# Designing a minibinder for 5-formyltetrahydrofolate cyclo-ligase

A phenylalanine, projecting from a helix and ringed by binder side chains, is the landmark of this site on 5-formyltetrahydrofolate cyclo-ligase from Burkholderiales. All structures and outcomes here are computed rather than measured, and real binding may differ.

Target sequence: MTNQSIACDAPDSTPQDRSDKGLVRSQLLTLRQRIPIEDRKRFDATLGDNITKWATILLETNVDLVLGVYWPIRDEPDVRAAYAELVARGVRLALPVVVAKDAALQFVLWTPGDVMIKDSFGVGIPAHGEAVSPHALLIPCVGFNPQRIRMGYGGGFYDRTLATTPRPATVGVAYSCGLAQFEGAVHDIALDRIFTETGTL

Starting minibinder, 79 residues: MSIQLTPEQAKKVRKLYKEHRDDVWNGKGKLSLKGMKRFRKDLIKLIKEFGFDFEYPFPSPLSFLEFVYYVLDDYEFDD

This is the structural model for those sequences.
């Protein structure tokens, strides 16, 4: 498997259509979408195990560990099975919410099974969750490069979150097919590590 | 999202966002859930008119805004 075909021919065929970064993102989303469902289940289990091991080590040095997690959308790695195990081990979880334009994400404490505010968006936010500053974040990645620069969906929500202080420890969560060659933007912050089904970067 | 928009379709999404932008951010940059719901309703209608079939709705304001910014950031507009 190779990511080199992602950038071929795009400049000639797409003037005014899509940026080079946008073309790479679209190709990576397509690759992720094509993962067979049985492979995806196996990859998600592997990712969940690695996340649990890592967070358990962090918990040993921080008994009040708050881990910012994500609710998977579309074809993101679905590691929700690990969330229940993490809570059973004493890790507190938080989910991201958008509060303001061009601002860092806010994180709200959450436990699987909590009452949620449902609206036309489906899964909402915790109804009574407390805003917190997570010690570490799980960050879903559409793509990543060898220097651990994340490519997300756009909008910069996680990037702005990582630019605040204190910066939480960061783990990107991705499938190995998300590895690509691209330049990071001037203010992009490399993640501390990226877990994939084939290893840690 | 794996939705592949034409340049004309992306322009329509951008125009729709511009029409809703002040409503979504209540004119002061703070998220308005009511404004987001109105924008989401119109955007879903527009995307369906393009011929895309959404099986999974946007589960949160974050996921919705990520789709919108994917369109806005990834396409180059010549105006």
């Amino acid at each position: 498997m190779t990511n080199q075909s992602i950038a071929c021919d795009a400049p000639d065929s797409t003037p005014q259509d899509r940026s080079d970064k946008g073309l790479v993102r679209s190709q990576l989303l397509t690759l992720r979408q094509r993962i067979p469902i049985e492979d995806r289940k196996r990859f998600d289990a592997t990712l969940g195990d690695n996340i649990t091991k890592w967070a358990t080590i962090l918990l040993e040095t921080n008994v009040d560990l708050v881990l910012g997690v994500y609710w998977p959308i579309r074809d993101e790695p679905d590691v929700r099975a690990a969330y229940a195990e993490l809570v059973a081990r004493g890790v507190r979880l938080a989910l991201p919410v958008v509060v303001a334009k061009d601002a860092a994400l806010q994180f709200v404490l959450w436990t699987p099974g909590d009452v949620m505010i449902k609206d036309s968006f489906g899964v909402g936010i915790p109804a009574h969750g407390e805003a917190v500053s997570p010690h570490a974040l799980l960050i879903p990645c559409v793509g990543f490069n060898p220097q651990r620069i994340r490519m997300g969906y756009g909008g910069g929500f996680y990037d702005r979150t990582l630019a605040t202080t204190p910066r939480p420890a960061t783990v990107g969560v991705a499938y190995s097919c998300g590895l690509a060659q691209f330049e990071g933007a001037v203010h992009d912050i490399a993640l501390d590590r990226i877990f994939t089904e084939t290893g840690t970067l | 999202m794996s939705i592949q928009l034409t340049p004309e379709q992306a322009k329509k999404v951008r125009k729709l966002y511009k029409e809703h932008r002040d409503d979504v951010w209540n004119g002061k940059g703070k998220l308005s859930l009511k404004g987001m719901k109105r924008f989401r309703k119109d955007l879903i209608k527009l995307i369906k008119e393009f011929g895309f079939d959404f099986e999974y709705p946007f589960p949160s304001p974050l996921s919705f805004l990520e789709f919108v910014y994917y369109v806005l950031d990834d396409y180059e507009f010549d105006d």

The binder's third helix lies against that landmark, target Phe157, while its other helices and loops reach the surrounding surface. Each variant is compared with the reference, the best design so far, and its changes are carried forward only if it becomes the new reference.

## 1. Gly29Arg/Leu65Asp/Glu76Tyr

Is binding preserved in the Gly29Arg/Leu65Asp/Glu76Tyr variant?

Prediction: No, it is greatly reduced. In the reference, binder Gly29 forms a backbone hydrogen bond with target Lys101, binder Leu65 rests against target Val98 and Phe157, and binder Glu76 only grazes the surface. The variant cannot be placed reliably. A charge in the hydrophobic patch is a plausible cause, but the changes are not separated here.

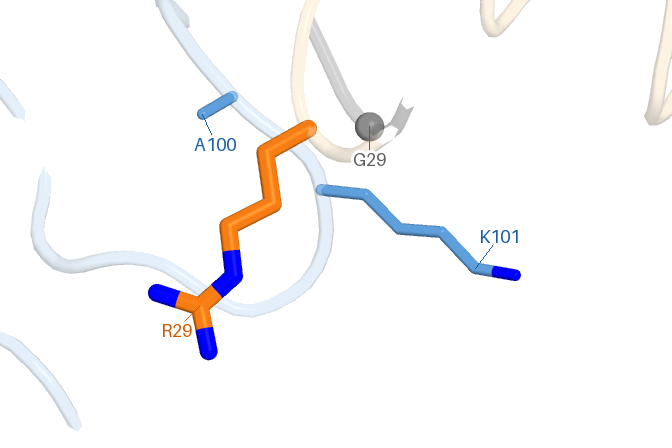
Gly29Arg laid onto the reference pose near target Ala100 and Lys101, with the old side chain gray, the new one orange and target residues blue. These views use one predicted model apiece and draw its polar contacts as dashes; the text counts only contacts that most of the models share.

## 2. Leu5Phe/Leu33Pro/Asp78Glu

Could Leu5Phe/Leu33Pro/Asp78Glu cost the binder some of its grip?

Prediction: Yes, the grip loosens sharply, and no dependable bound arrangement emerges. Binder Leu5 only brushes target Arg18, and binder Leu33 and Asp78 have no steady partners. Proline lacks the backbone hydrogen that a helix uses, so it may disturb the second helix.

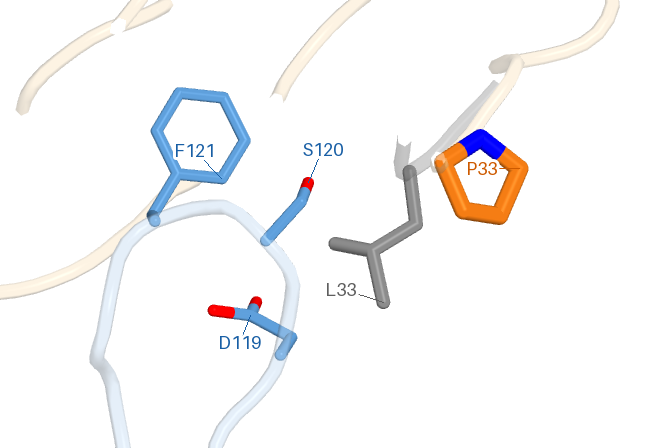
Leu33Pro near target Asp119, Ser120 and Phe121.

## 3. Lys37Thr

Does Lys37Thr favour or disfavour binding?

Prediction: It disfavours binding, and the binder's placement becomes uncertain. Lys37, on the binder's second helix, lies against target Asp119 and Phe121. Lysine can offer a positive tip to the acid and a hydrocarbon stem to the ring, which short, neutral threonine probably cannot match.

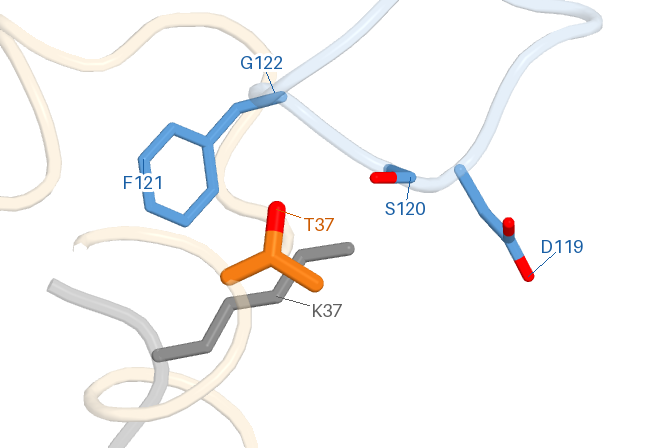
Lys37Thr near target Asp119 and Phe121.

## 4. Pro7Leu

Does binding survive Pro7Leu?

Prediction: It is preserved and improved, making this the new reference. Both residues, on the binder's first helix, meet target Asp17. Elsewhere, binder Met1 gains contact with target Tyr153, and binder Gln4 and Glu76 gain hydrogen bonds to the backbones of target Ser26 and Asp17, respectively. Removing proline's rigid ring may let both ends of the binder settle.

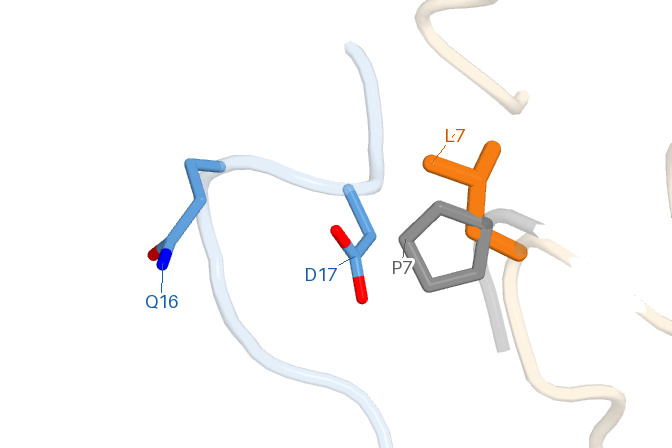
Pro7Leu beside target Gln16 and Asp17.

## 5. Phe54Asp/Tyr56Ser/Ser63Arg

Could Phe54Asp/Tyr56Ser/Ser63Arg weaken the binder's hold?

Prediction: No, the hold tightens, and this variant becomes the reference. In a binder loop, Phe54 has no steady partner, whereas Asp54 forms a salt bridge with target Arg74. On the third helix, Ser63 only skims the surface, while Arg63 lies against target Ile73 and pairs with target Glu76. Binder Ser56 gives up tyrosine's faint contact with target Gly122. Matching the target loop's charges likely helps, though no single change can take the credit.

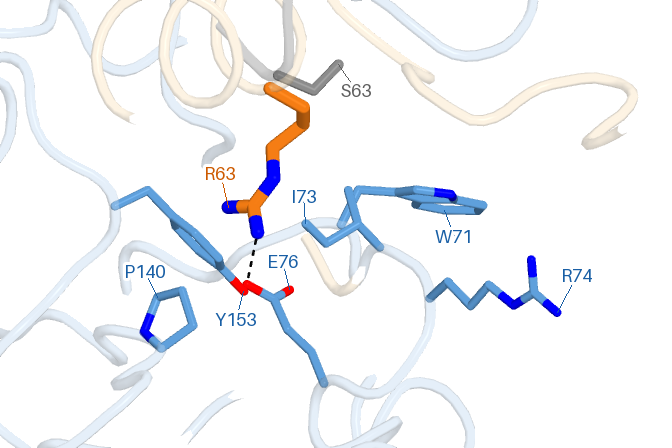
Ser63Arg among target Trp71, Ile73, Arg74 and Glu76.

## 6. Leu65Trp

Does Leu65Trp help or hinder binding?

Prediction: It strongly hinders binding. Tryptophan keeps this third-helix position against target Val98 and Phe157, but binder Trp25 and Leu31 lose contact with that valine, and binder Glu66 with the phenylalanine. The larger ring seems to crowd out its neighbours, so being hydrophobic is probably not enough.

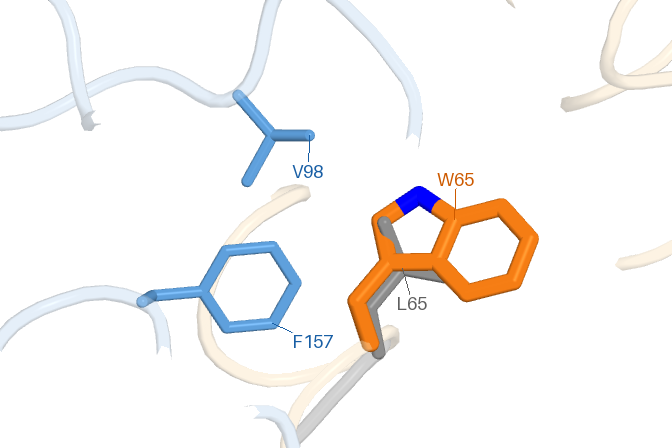
Leu65Trp beside target Val98 and Phe157.

## 7. Gly29Leu

Is binding maintained with Gly29Leu?

Prediction: No, it falls steeply. The binder loop keeps its backbone hydrogen bond to target Lys101, and the loss of binder Ser60's contact with target Gly124 hardly explains so large a drop. The loop may need a backbone shape that glycine adopts easily, which would also fit the variant containing Gly29Arg.

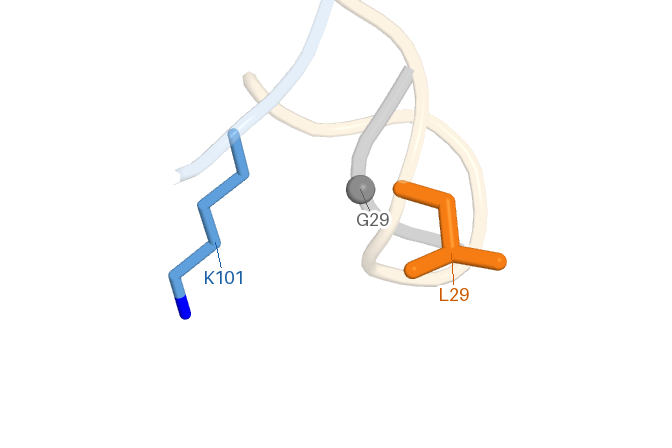
Gly29Leu beside target Lys101.

## 8. Arg63Glu

Might Arg63Glu loosen the binder's grip?

Prediction: Yes, severely. Glutamate still touches target Ile73, but the salt bridge to target Glu76 disappears, and the two acids probably repel. Binder Met1, Pro59 and Ser60 also lose their respective contacts with target Ile73, Trp71 and Gly124.

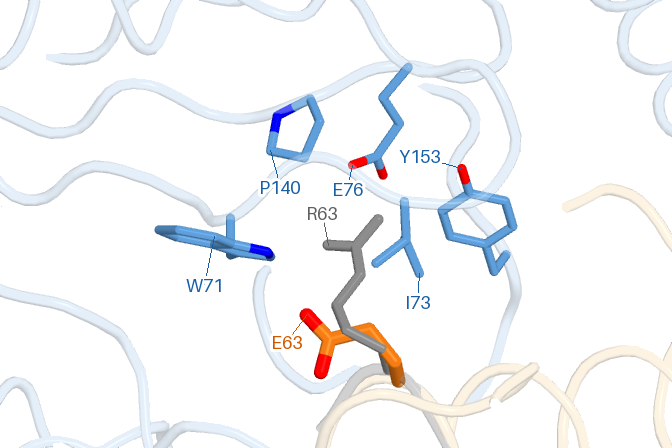
Arg63Glu near target Trp71, Ile73 and Glu76.

## 9. Ser2Thr/Pro59Tyr/Arg63Ala

Is Ser2Thr/Pro59Tyr/Arg63Ala favourable or unfavourable for binding?

Prediction: It is unfavourable. Binder Thr2 keeps serine's hydrogen bond to target Asp75 and shifts its packing from target Gln33 to Leu29. In the loop before the third helix, Tyr59 retains target Trp71 but loses Ile73. Binder Ala63 cannot pair with target Glu76, a likely contributor given Arg63Glu, although the other changes may matter too.

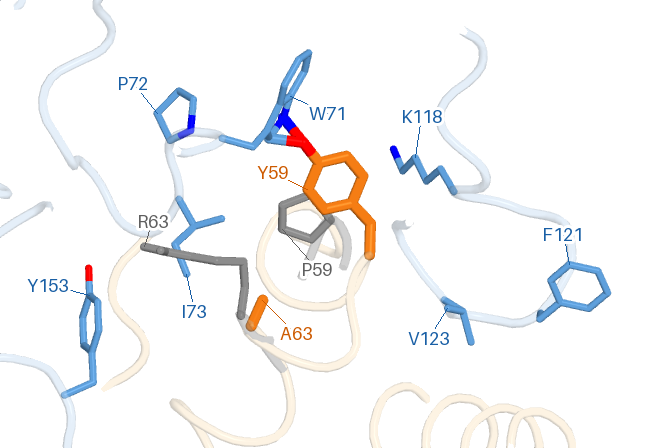
Pro59Tyr and Arg63Ala near target Trp71, Ile73 and Phe121.

## 10. Gln4Tyr

Is binding preserved in the Gln4Tyr variant?

Prediction: No, it is reduced. Gln4, in the binder's opening loop, hydrogen-bonds to target Arg18, Ser26 and Thr30, whereas tyrosine bonds only to Thr30. Among other losses, binder Asp73 releases the backbone of target Gly155. A flexible amide that both donates and accepts hydrogen bonds appears to suit this polar patch better than a bulky ring.

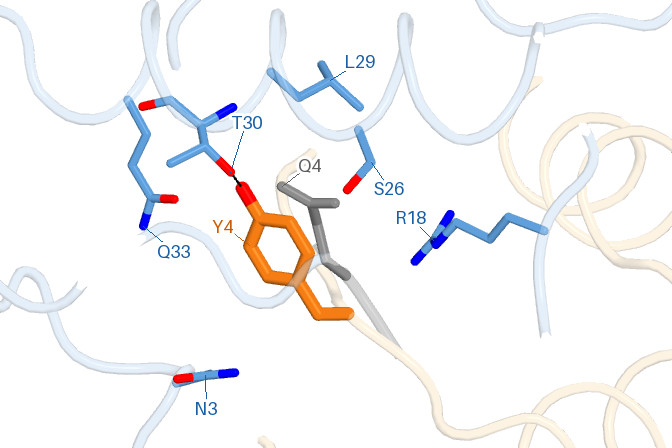
Gln4Tyr among target Arg18, Ser26 and Thr30.

## 11. Phe58Ile

Could Phe58Ile cost the binder some grip?

Prediction: Yes, the grip loosens. Binder loop residue Phe58 scarcely reaches target Phe121, and isoleucine makes no steady contact. Around it, binder Met36, Arg40 and Pro61 come away from that target ring, although binder Lys37 gains contact with it. Phe58 may therefore act indirectly, organising its neighbours.

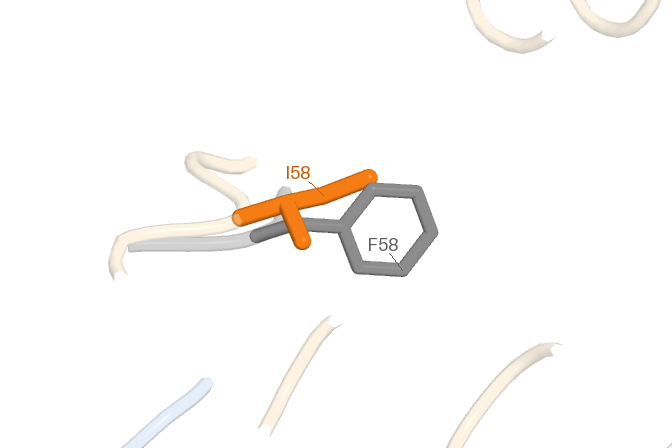
Phe58Ile, with no target residue close enough to be drawn.

## 12. Ser60Glu

Does Ser60Glu work for or against binding?

Prediction: It works against binding. Ser60, just before the binder's third helix, nestles against target Gly124, while glutamate only grazes target Pro96 and Gly124. Neighbouring binder Pro59 loses target Trp71, and binder Gln4 loses its hydrogen bond to target Thr30. This close approach probably leaves little room for a longer, charged side chain.

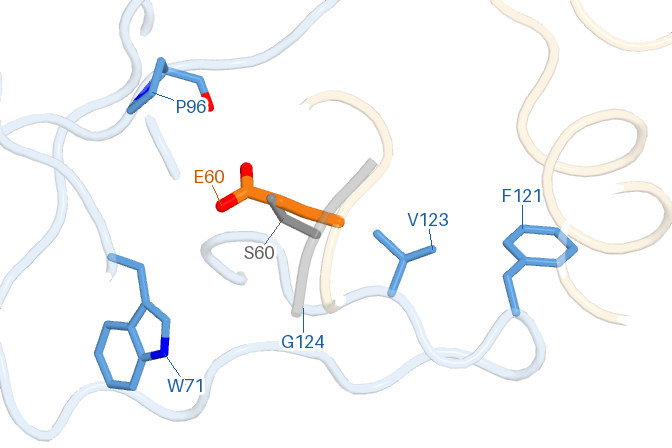
Ser60Glu near target Trp71, Pro96 and Gly124.

## 13. Gln4Tyr/Leu31Tyr/Leu62Phe

Does binding hold up under Gln4Tyr/Leu31Tyr/Leu62Phe?

Prediction: No, it is greatly reduced. Binder Tyr4 lacks glutamine's hydrogen bond to target Arg18. Binder loop residue Tyr31 keeps the backbone bond to target Val99 but loses Val98. On the third helix, Phe62 retains leucine's contacts with target Pro96, Val98, Leu105 and Phe157, and adds Tyr158. Gln4Tyr alone costs less, suggesting that at least one of the other rings fits poorly.

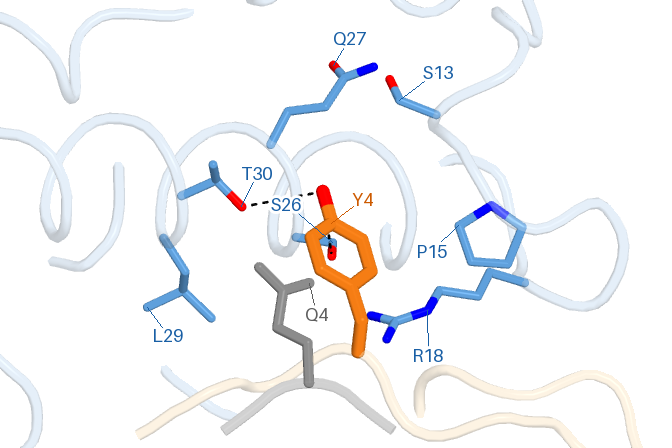
Gln4Tyr in the combined variant, near target Arg18, Ser26 and Thr30.

## 14. Leu5Phe/Leu7Phe/Glu76Ala

Could Leu5Phe/Leu7Phe/Glu76Ala weaken the hold on the target?

Prediction: Yes, the hold weakens. Like the leucines they replace, binder Phe5 brushes target Arg18 and binder Phe7 meets target Asp17. In the binder's tail, Ala76 keeps its backbone bond to target Asp17 but no longer packs against that residue or target Ser19. The shorter side chain may be responsible, though the added rings cannot be excluded.

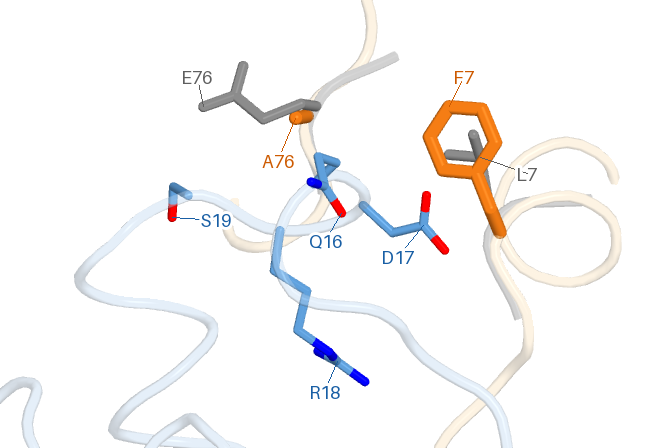
Glu76Ala and Leu7Phe near target Asp17, Arg18 and Ser19.

## 15. Pro59Val

Does Pro59Val favour or disfavour binding?

Prediction: It favours binding, and the change is kept. Binder Pro59 sits against target Trp71 and Ile73, which valine touches only lightly. However, binder Met1 and Ser56 gain hydrogen bonds to the backbone of target Arg74, and Ser56 also meets target Ile73. A less constrained loop may settle better here, outweighing lost contacts between binder Ser60 and target Gly124, and between binder Phe64 and target Phe121.

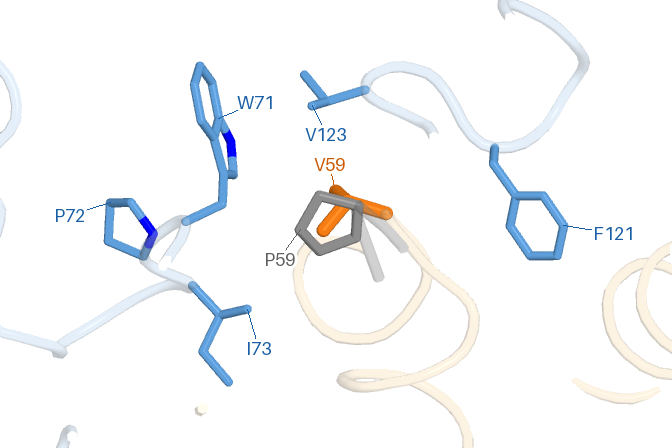
Pro59Val near target Trp71, Ile73, Phe121 and Val123.

## What this target wants from a binder

The best design overall carries Pro7Leu/Phe54Asp/Tyr56Ser/Pro59Val/Ser63Arg. It is predicted to bind far better than the start, with a confidently modelled interface.

Final sequence: MSIQLTLEQAKKVRKLYKEHRDDVWNGKGKLSLKGMKRFRKDLIKLIKEFGFDDESPFVSPLRFLEFVYYVLDDYEFDD

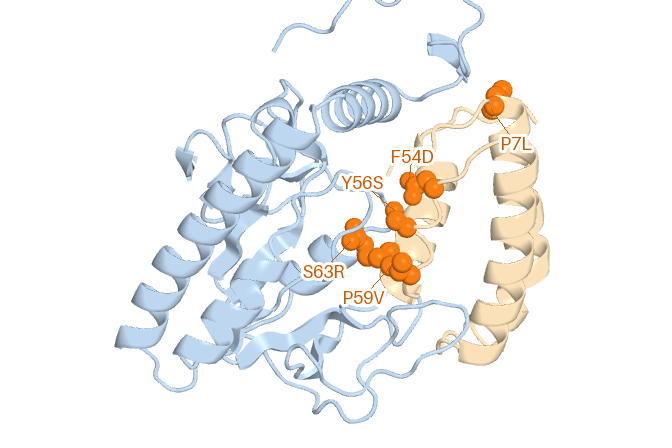
The whole final complex, with the target pale blue, the binder pale orange and side chains that differ from the start as orange spheres.

The predictions favour moderately sized hydrophobic side chains at the centre: binder Leu62 and Leu65 against target Val98 and Phe157, with binder Leu31 alongside. Nearby they favour complementary charges, with binder Arg63 facing target Glu76 and, less certainly, binder Asp54 facing target Arg74.

Around the edges, the preferred binder has a hydrogen-bonding glutamine at position 4, leucine at 7, lysine at 37, phenylalanine at 58, valine at 59, and small residues at 29 and 60. The salt bridge from binder Asp74 to target Arg25 also belongs to the modelled interface, but no variant tests it.

The predictions argue against an acid at binder position 60 or 63, tryptophan at 65, tyrosine at 4 and bulk at 29. Aspartate at 65, proline at 33 and aromatic rings at 31 or 62 are also suspect, although they appear only alongside other changes.